# Swapping side chains on a minibinder for a response regulator receiver protein

Our target was a response regulator receiver protein from Desulfuromonadia.

Target sequence: MRILIAEDDPTIRQMMATLLSRCGFDCRSVDNGRKAVEAWEDESFDFIFMDVQMPVMDGFTATRIIREKEALKGGHTSIIALTAHAMEQDRQQCLDSGMDDYLSKPIDLDELFSLLKNDYSKGVS

Starting binder: NFNLSDEEKIEAYEYFSENLEAFKNPEIRELWLDMREVYRKMKDPKDKRKFILQMIDMMFQLMRRQQ

Predicted complex (target, then binder):
Amino acid sequence: MRILIAEDDPTIRQMMATLLSRCGFDCRSVDNGRKAVEAWEDESFDFIFMDVQMPVMDGFTATRIIREKEALKGGHTSIIALTAHAMEQDRQQCLDSGMDDYLSKPIDLDELFSLLKNDYSKGVS
Amino acid sequence: NFNLSDEEKIEAYEYFSENLEAFKNPEIRELWLDMREVYRKMKDPKDKRKFILQMIDMMFQLMRRQQ
């Protein structure tokens, strides 16, 4: 399973990449939304963890661009928002931008692994 | 373990750094070693402190899941 991590905070980015790589996932990480779109165009990913607030291009804009391109060429990449704000309005904004789900910060590992199992029937048990 | 103060988490990091045998699960021990290497390469002291605090939280979550 190939995962893109788009997160500008180096502590969260490196921690998630190290954890998920140890779990056997193949990970690539980027530090802004423009690089996330470029990585998505460059490679196939089963999953994207997309931080909503990033410099250059935020996660909402990056997600809308990816969804527009998918509407033209087909496919659907699972995109999970990473958000510090877990209020209902923030969750709805994530879904309205085309994200499939969300994960609040600080990262809860039970939630993280639950999301991976739901979107990957042969994922880690 | 989630009720630890920031200072207690830093003390836990120092303890595990000196006592790797406390990790009874070898997969968790290897993850700790990978995370320690990431920490050692960080330059910004603010990032390093934040990383340690998150590292300890994550490690305790993993150890609890092994129960």

Every structure and outcome here was predicted by computer, not measured at the bench.

## Around target Arg22 and Met15

We began with two binder swaps, glutamate 30 to arginine and aspartate 34 to threonine. Both original residues formed salt bridges with target Arg22. Binding was modelled for the pair, which hurt it badly. No reliable pose emerged, but replacing two acids and setting a positive charge beside an arginine plausibly turned attraction into repulsion.

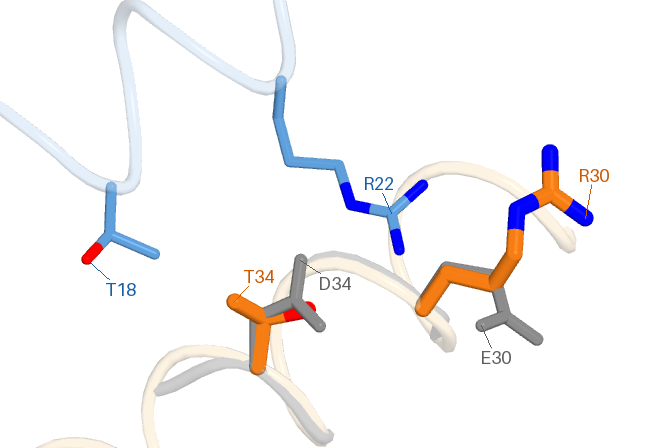
Glutamate 30 to arginine and aspartate 34 to threonine are overlaid on the earlier pose, with old side chains gray, new ones orange, and target Thr18 and Arg22 blue. Here and below, any dashes link polar atoms that lie close in one sampled model; the discussion ignores those that don't recur across predictions.

Next came phenylalanine 51 to aspartate, replacing a ring that rested on target Thr11 and Met15. This variant was predicted to bind far worse. It could not be placed with confidence; burying a charge against methionine was probably costly.

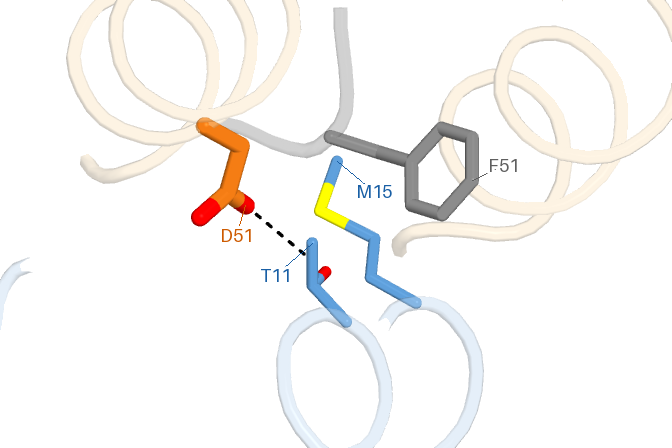
Phenylalanine 51 to aspartate is shown with target Thr11 and Met15.

What about methionine 58 to tyrosine? This methionine, on the binder's third helix, touched target Met15, Leu19 and Leu109. Predicted affinity sank below the running best. The pose was uncertain, though a rigid ring may have been too bulky here.

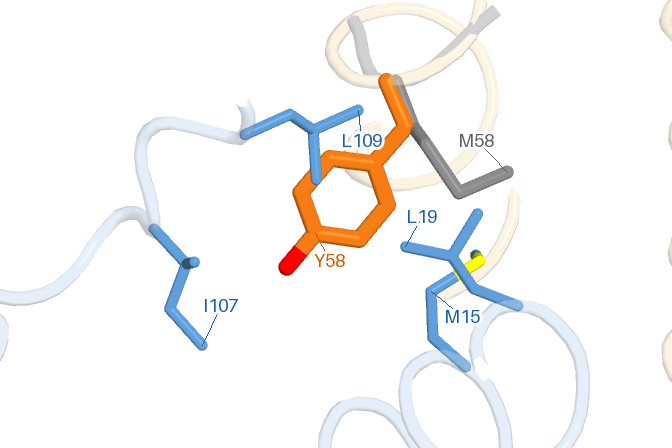
Methionine 58 to tyrosine appears among target Met15, Leu19, Ile107 and Leu109.

## From target Thr11 across to Leu109

Still on the starting design, aspartate 47 to tyrosine changed a residue lying against target Thr11. The prediction called this an improvement, and it became the running best. Binder Tyr47 reached target Pro10 as well as Thr11, and aromatic rings often sit well against proline, which may explain the gain.

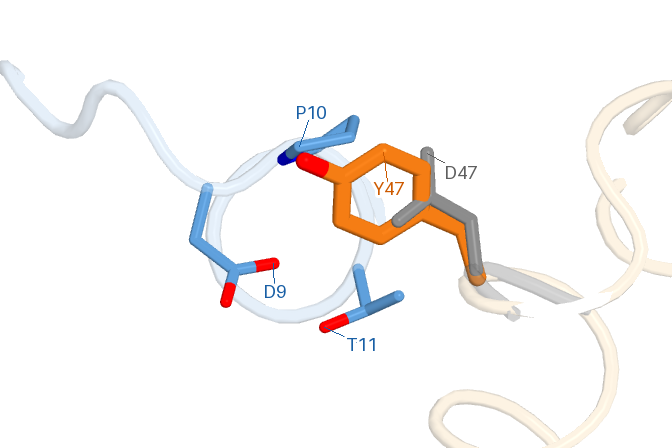
Aspartate 47 to tyrosine is shown beside target Asp9, Pro10 and Thr11.

Aspartate 34 to glutamate then arrived with leucine 62 to threonine. The aspartate paired with target Arg22, and the leucine touched target Leu109. Together, the swaps hurt computed binding severely. No dependable pose resulted, and the longer acid, the smaller and more polar threonine, or both could have been responsible.

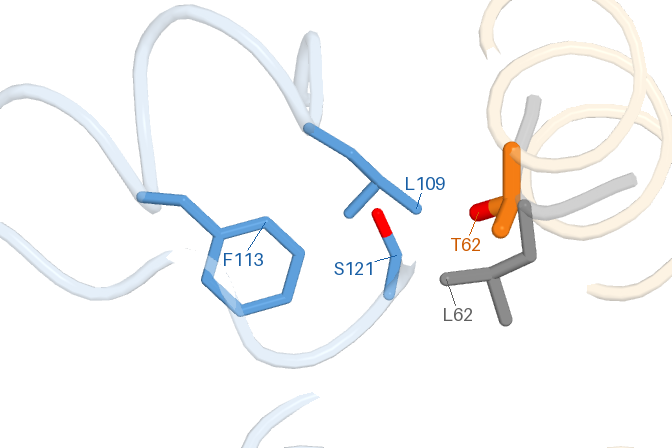
Leucine 62 to threonine is overlaid on the earlier pose near target Leu109, Phe113 and Ser121.

Another variant combined glutamine 54 to leucine with methionine 58 to valine. The glutamine hydrogen-bonded to target Thr11 and touched Met15; the methionine met target Met15, Leu19 and Leu109. This variant was predicted to bind better, and both swaps were kept. Binder Leu54 now lay against target Ile12 and Met15, while the valine touched only Met15. Binder Glu30 and Phe51 also gained packing against target Arg22 and Gln14, respectively. A better hydrophobic fit seemed likely, though we could credit neither swap alone.

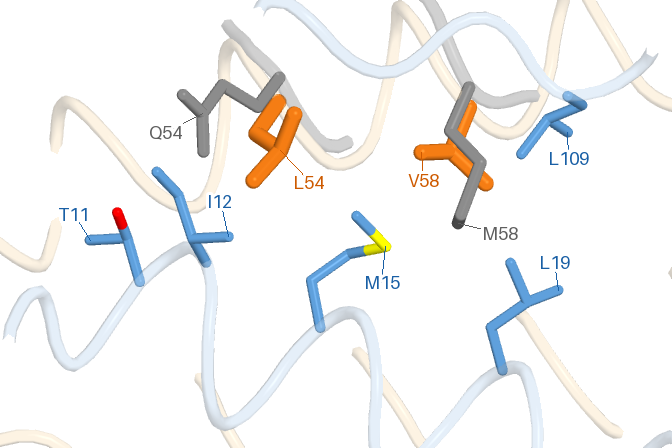
Glutamine 54 to leucine and methionine 58 to valine appear with target Thr11, Ile12, Met15, Leu19 and Leu109.

On the binder's second helix, methionine 35 to leucine altered a contact with target Met15, Thr18 and Leu19. Expected affinity rose above the running best, so the swap was carried forward. The leucine kept only Met15 and Thr18, and binder Glu30 lost its packing and salt bridge with target Arg22. Those losses did not explain the gain; perhaps the less flexible leucine cost less to hold in place.

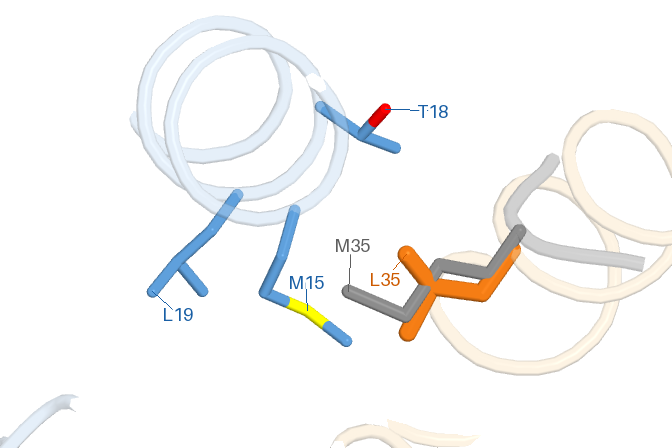
Methionine 35 to leucine is shown against target Met15, Thr18 and Leu19.

## The binder's outlying positions and the edge at target Arg22

Phenylalanine 60 to leucine changed a third-helix residue with no lasting target contact. Computationally, it was a wash. The leucine found no partner on the target either.

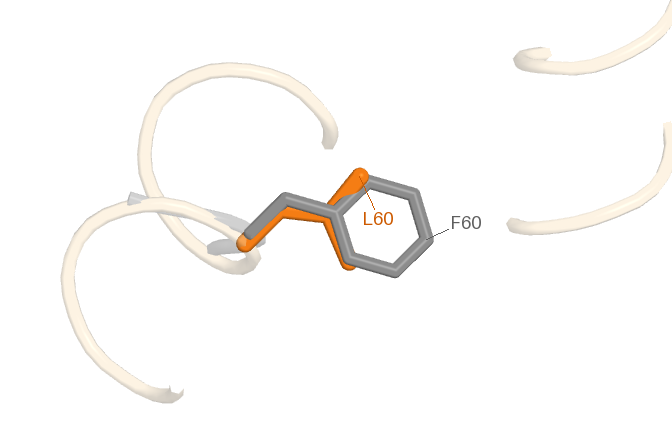
Phenylalanine 60 to leucine is shown with no target residue nearby.

Asparagine 3 to glycine lay in a binder loop off the interface. It neither helped nor hurt modelled binding, presumably because the glycine also stayed clear of the target.

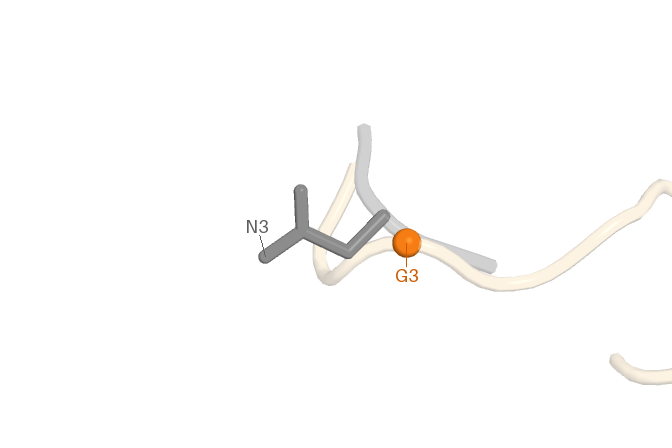
Asparagine 3 to glycine appears with no target residue in range.

Aspartate 34 to glutamine removed the charge from the salt bridge with target Arg22. This variant was expected to bind worse. The glutamine still hydrogen-bonded to that arginine, but a neutral amide probably held it less firmly. Binder Arg65 and Gln66 gained links to target Asp119 and Ser121, while binder Leu31 and Phe51 lost touch with target Thr18 and Gln14.

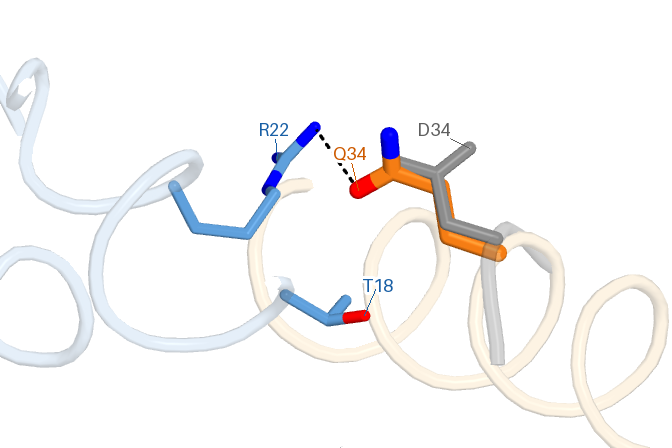
Aspartate 34 to glutamine is shown with target Thr18 and Arg22.

One helical turn away, glutamate 30 to glutamine neutralized an acid that by now only grazed target Arg22. Predicted affinity stayed level with the running best. The glutamine leaned on that arginine, and binder Arg65 gained a salt bridge to target Asp119. The charge at position 30 seemed dispensable.

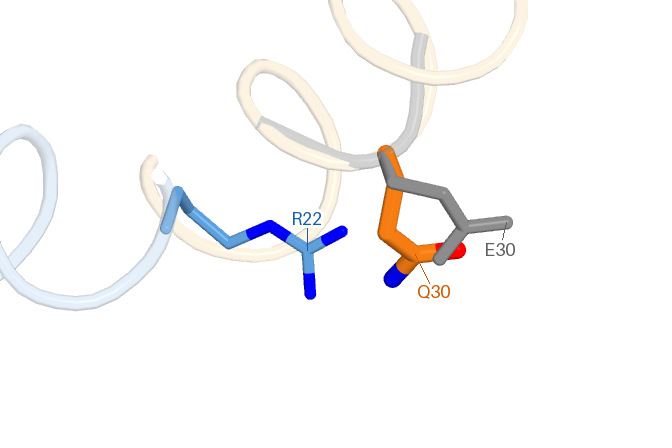
Glutamate 30 to glutamine appears beside target Arg22.

Isoleucine 28 to leucine reshaped a second-helix residue lacking any steady target contact. It was a predicted setback. The leucine brushed target Tyr120, and binder Glu30 settled back against target Arg22, neither of which accounted for the decline.

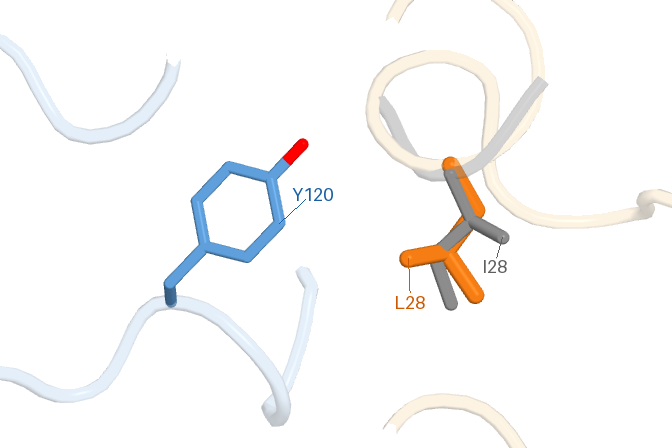
Isoleucine 28 to leucine is shown near target Tyr120.

## The binder's termini

Phenylalanine 2 to tryptophan enlarged a loop residue away from the target. Binding was computed for the swap, which made no real difference. The larger ring remained outside the interface.

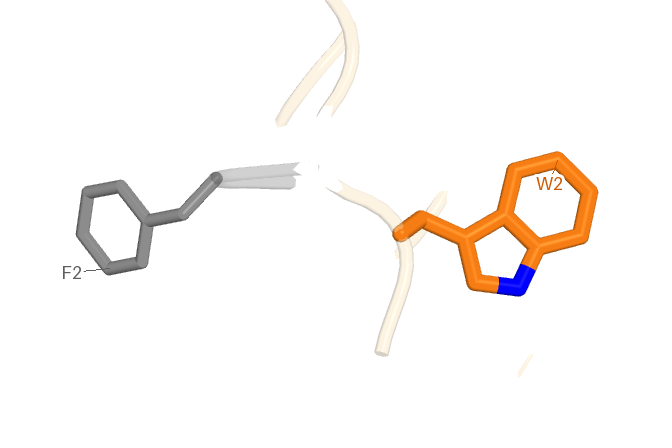
Phenylalanine 2 to tryptophan is shown with the old binder overlaid on the new pose.

At the opposite end, glutamine 66 to leucine replaced another residue without a regular target partner. The variant was predicted to bind about equally. The leucine made no stable contact, and binder Arg65 came away from target Phe113, apparently at little cost.

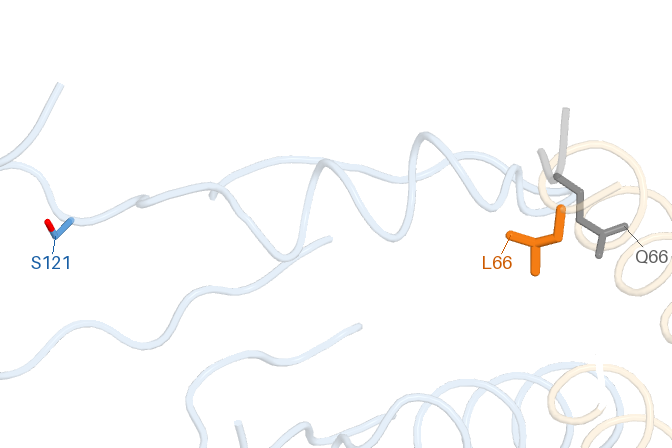
Glutamine 66 to leucine appears near target Ser121.

## Polar contacts and their surroundings

Aspartate 34 to glycine removed the side chain that paired with target Arg22. Modelled affinity fell far below the running best. The glycine merely skimmed target Thr18. Losing the salt bridge probably mattered, and glycine may also have loosened the helix.

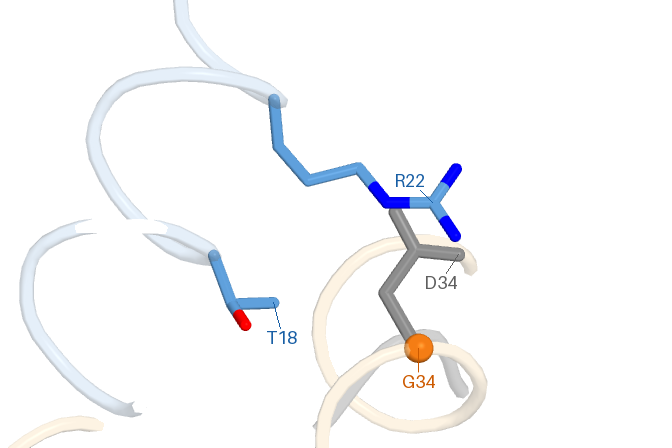
Aspartate 34 to glycine is shown with target Thr18 and Arg22.

Glutamine 61 to serine shortened a residue that hydrogen-bonded to the backbone of target Ile107 and Leu109 and rested against Leu109. The prediction was a major setback. The serine still touched Leu109 but made neither bond, probably for lack of reach. Elsewhere, binder Tyr47 traded packing against target Thr11 for a backbone hydrogen bond, and binder Arg65 left target Phe113.

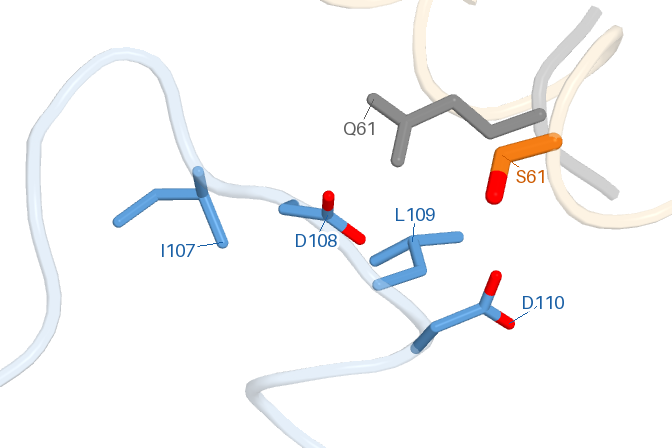
Glutamine 61 to serine appears alongside target Ile107, Asp108, Leu109 and Asp110.

Phenylalanine 23 to leucine, in a binder loop, came with tyrosine 39 to histidine, on the second helix. Neither original residue consistently met the target. The pair neither helped nor hurt predicted binding, and both replacements stayed out of contact.

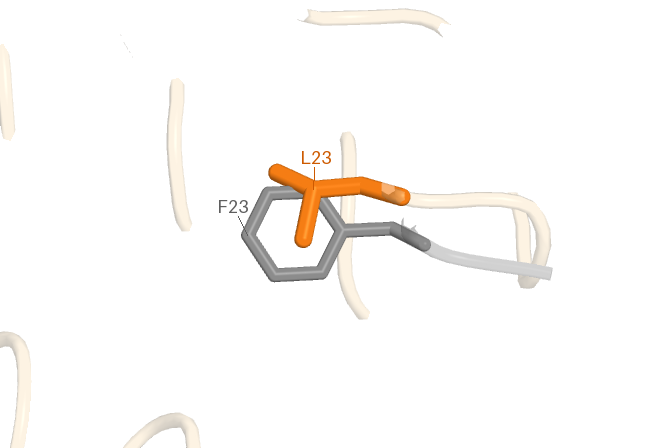
Phenylalanine 23 to leucine is shown with no target residue close by.

Tyrosine 47 to asparagine was coupled with glutamine 61 to glutamate. The tyrosine covered target Pro10 and Thr11, while the glutamine held the target backbone at Ile107 and Leu109. This variant was predicted to bind far worse. Without a trustworthy pose, we could only suspect the lost ring, glutamate's inability to donate a hydrogen bond, or both.

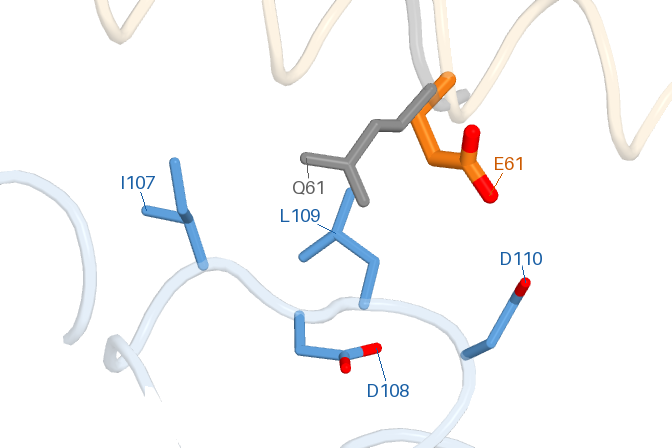
Glutamine 61 to glutamate appears with target Ile107, Asp108, Leu109 and Asp110.

Glutamate 27 to tryptophan put a large ring at a second-helix position with no persistent target contact. Computed affinity stayed level with the running best. The tryptophan lay against target Arg22 and Cys23 and hydrogen-bonded to the arginine's backbone, so extra contacts did not guarantee a gain.

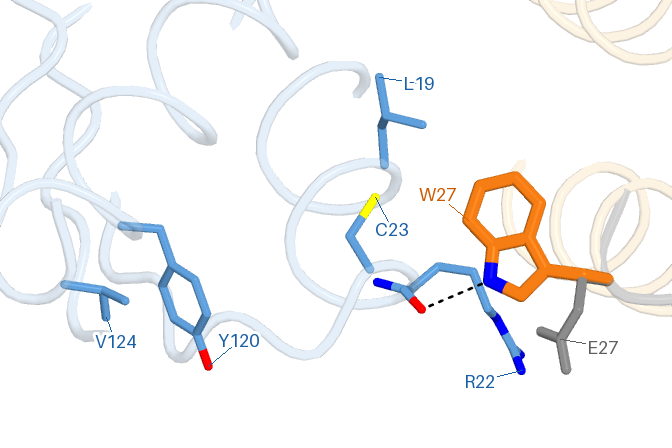
Glutamate 27 to tryptophan is shown among target Leu19, Arg22, Cys23, Tyr120 and Val124.

## The whole interface

The best design overall carried aspartate 47 to tyrosine, glutamine 54 to leucine, methionine 58 to valine and methionine 35 to leucine. Its interface was confidently modelled, and it was predicted to bind far better than the start.

Final binder: NFNLSDEEKIEAYEYFSENLEAFKNPEIRELWLDLREVYRKMKDPKYKRKFILLMIDVMFQLMRRQQ

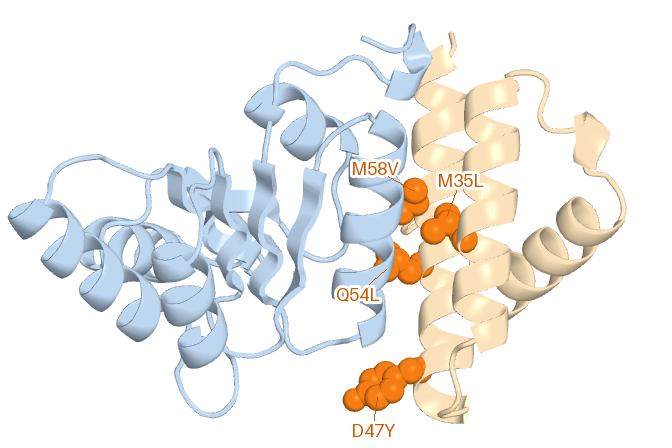
The final complex shows the target in pale blue and the binder in pale orange, with changed side chains as orange spheres.

So what did this target want? The predictions favored a hydrophobic cluster around target Met15, supplied by binder Leu35, Phe51, Leu54, Met55 and Val58, with an aromatic ring at binder position 47 against target Pro10. They also favored two polar anchors: an aspartate at binder position 34 for target Arg22, and a glutamine at 61 to reach the target backbone at Ile107 and Leu109. Binder Lys50 and Arg65 paired with target Asp9 and Asp110, and binder Leu31, Val38 and Leu62 added packing, though none of these was swapped on its own.

The predictions argued against aspartate at binder position 51, tyrosine at 58, leucine at 28, removing the charge at 34 and shortening the side chain at 61. Swaps outside the existing interface brought no predicted gain.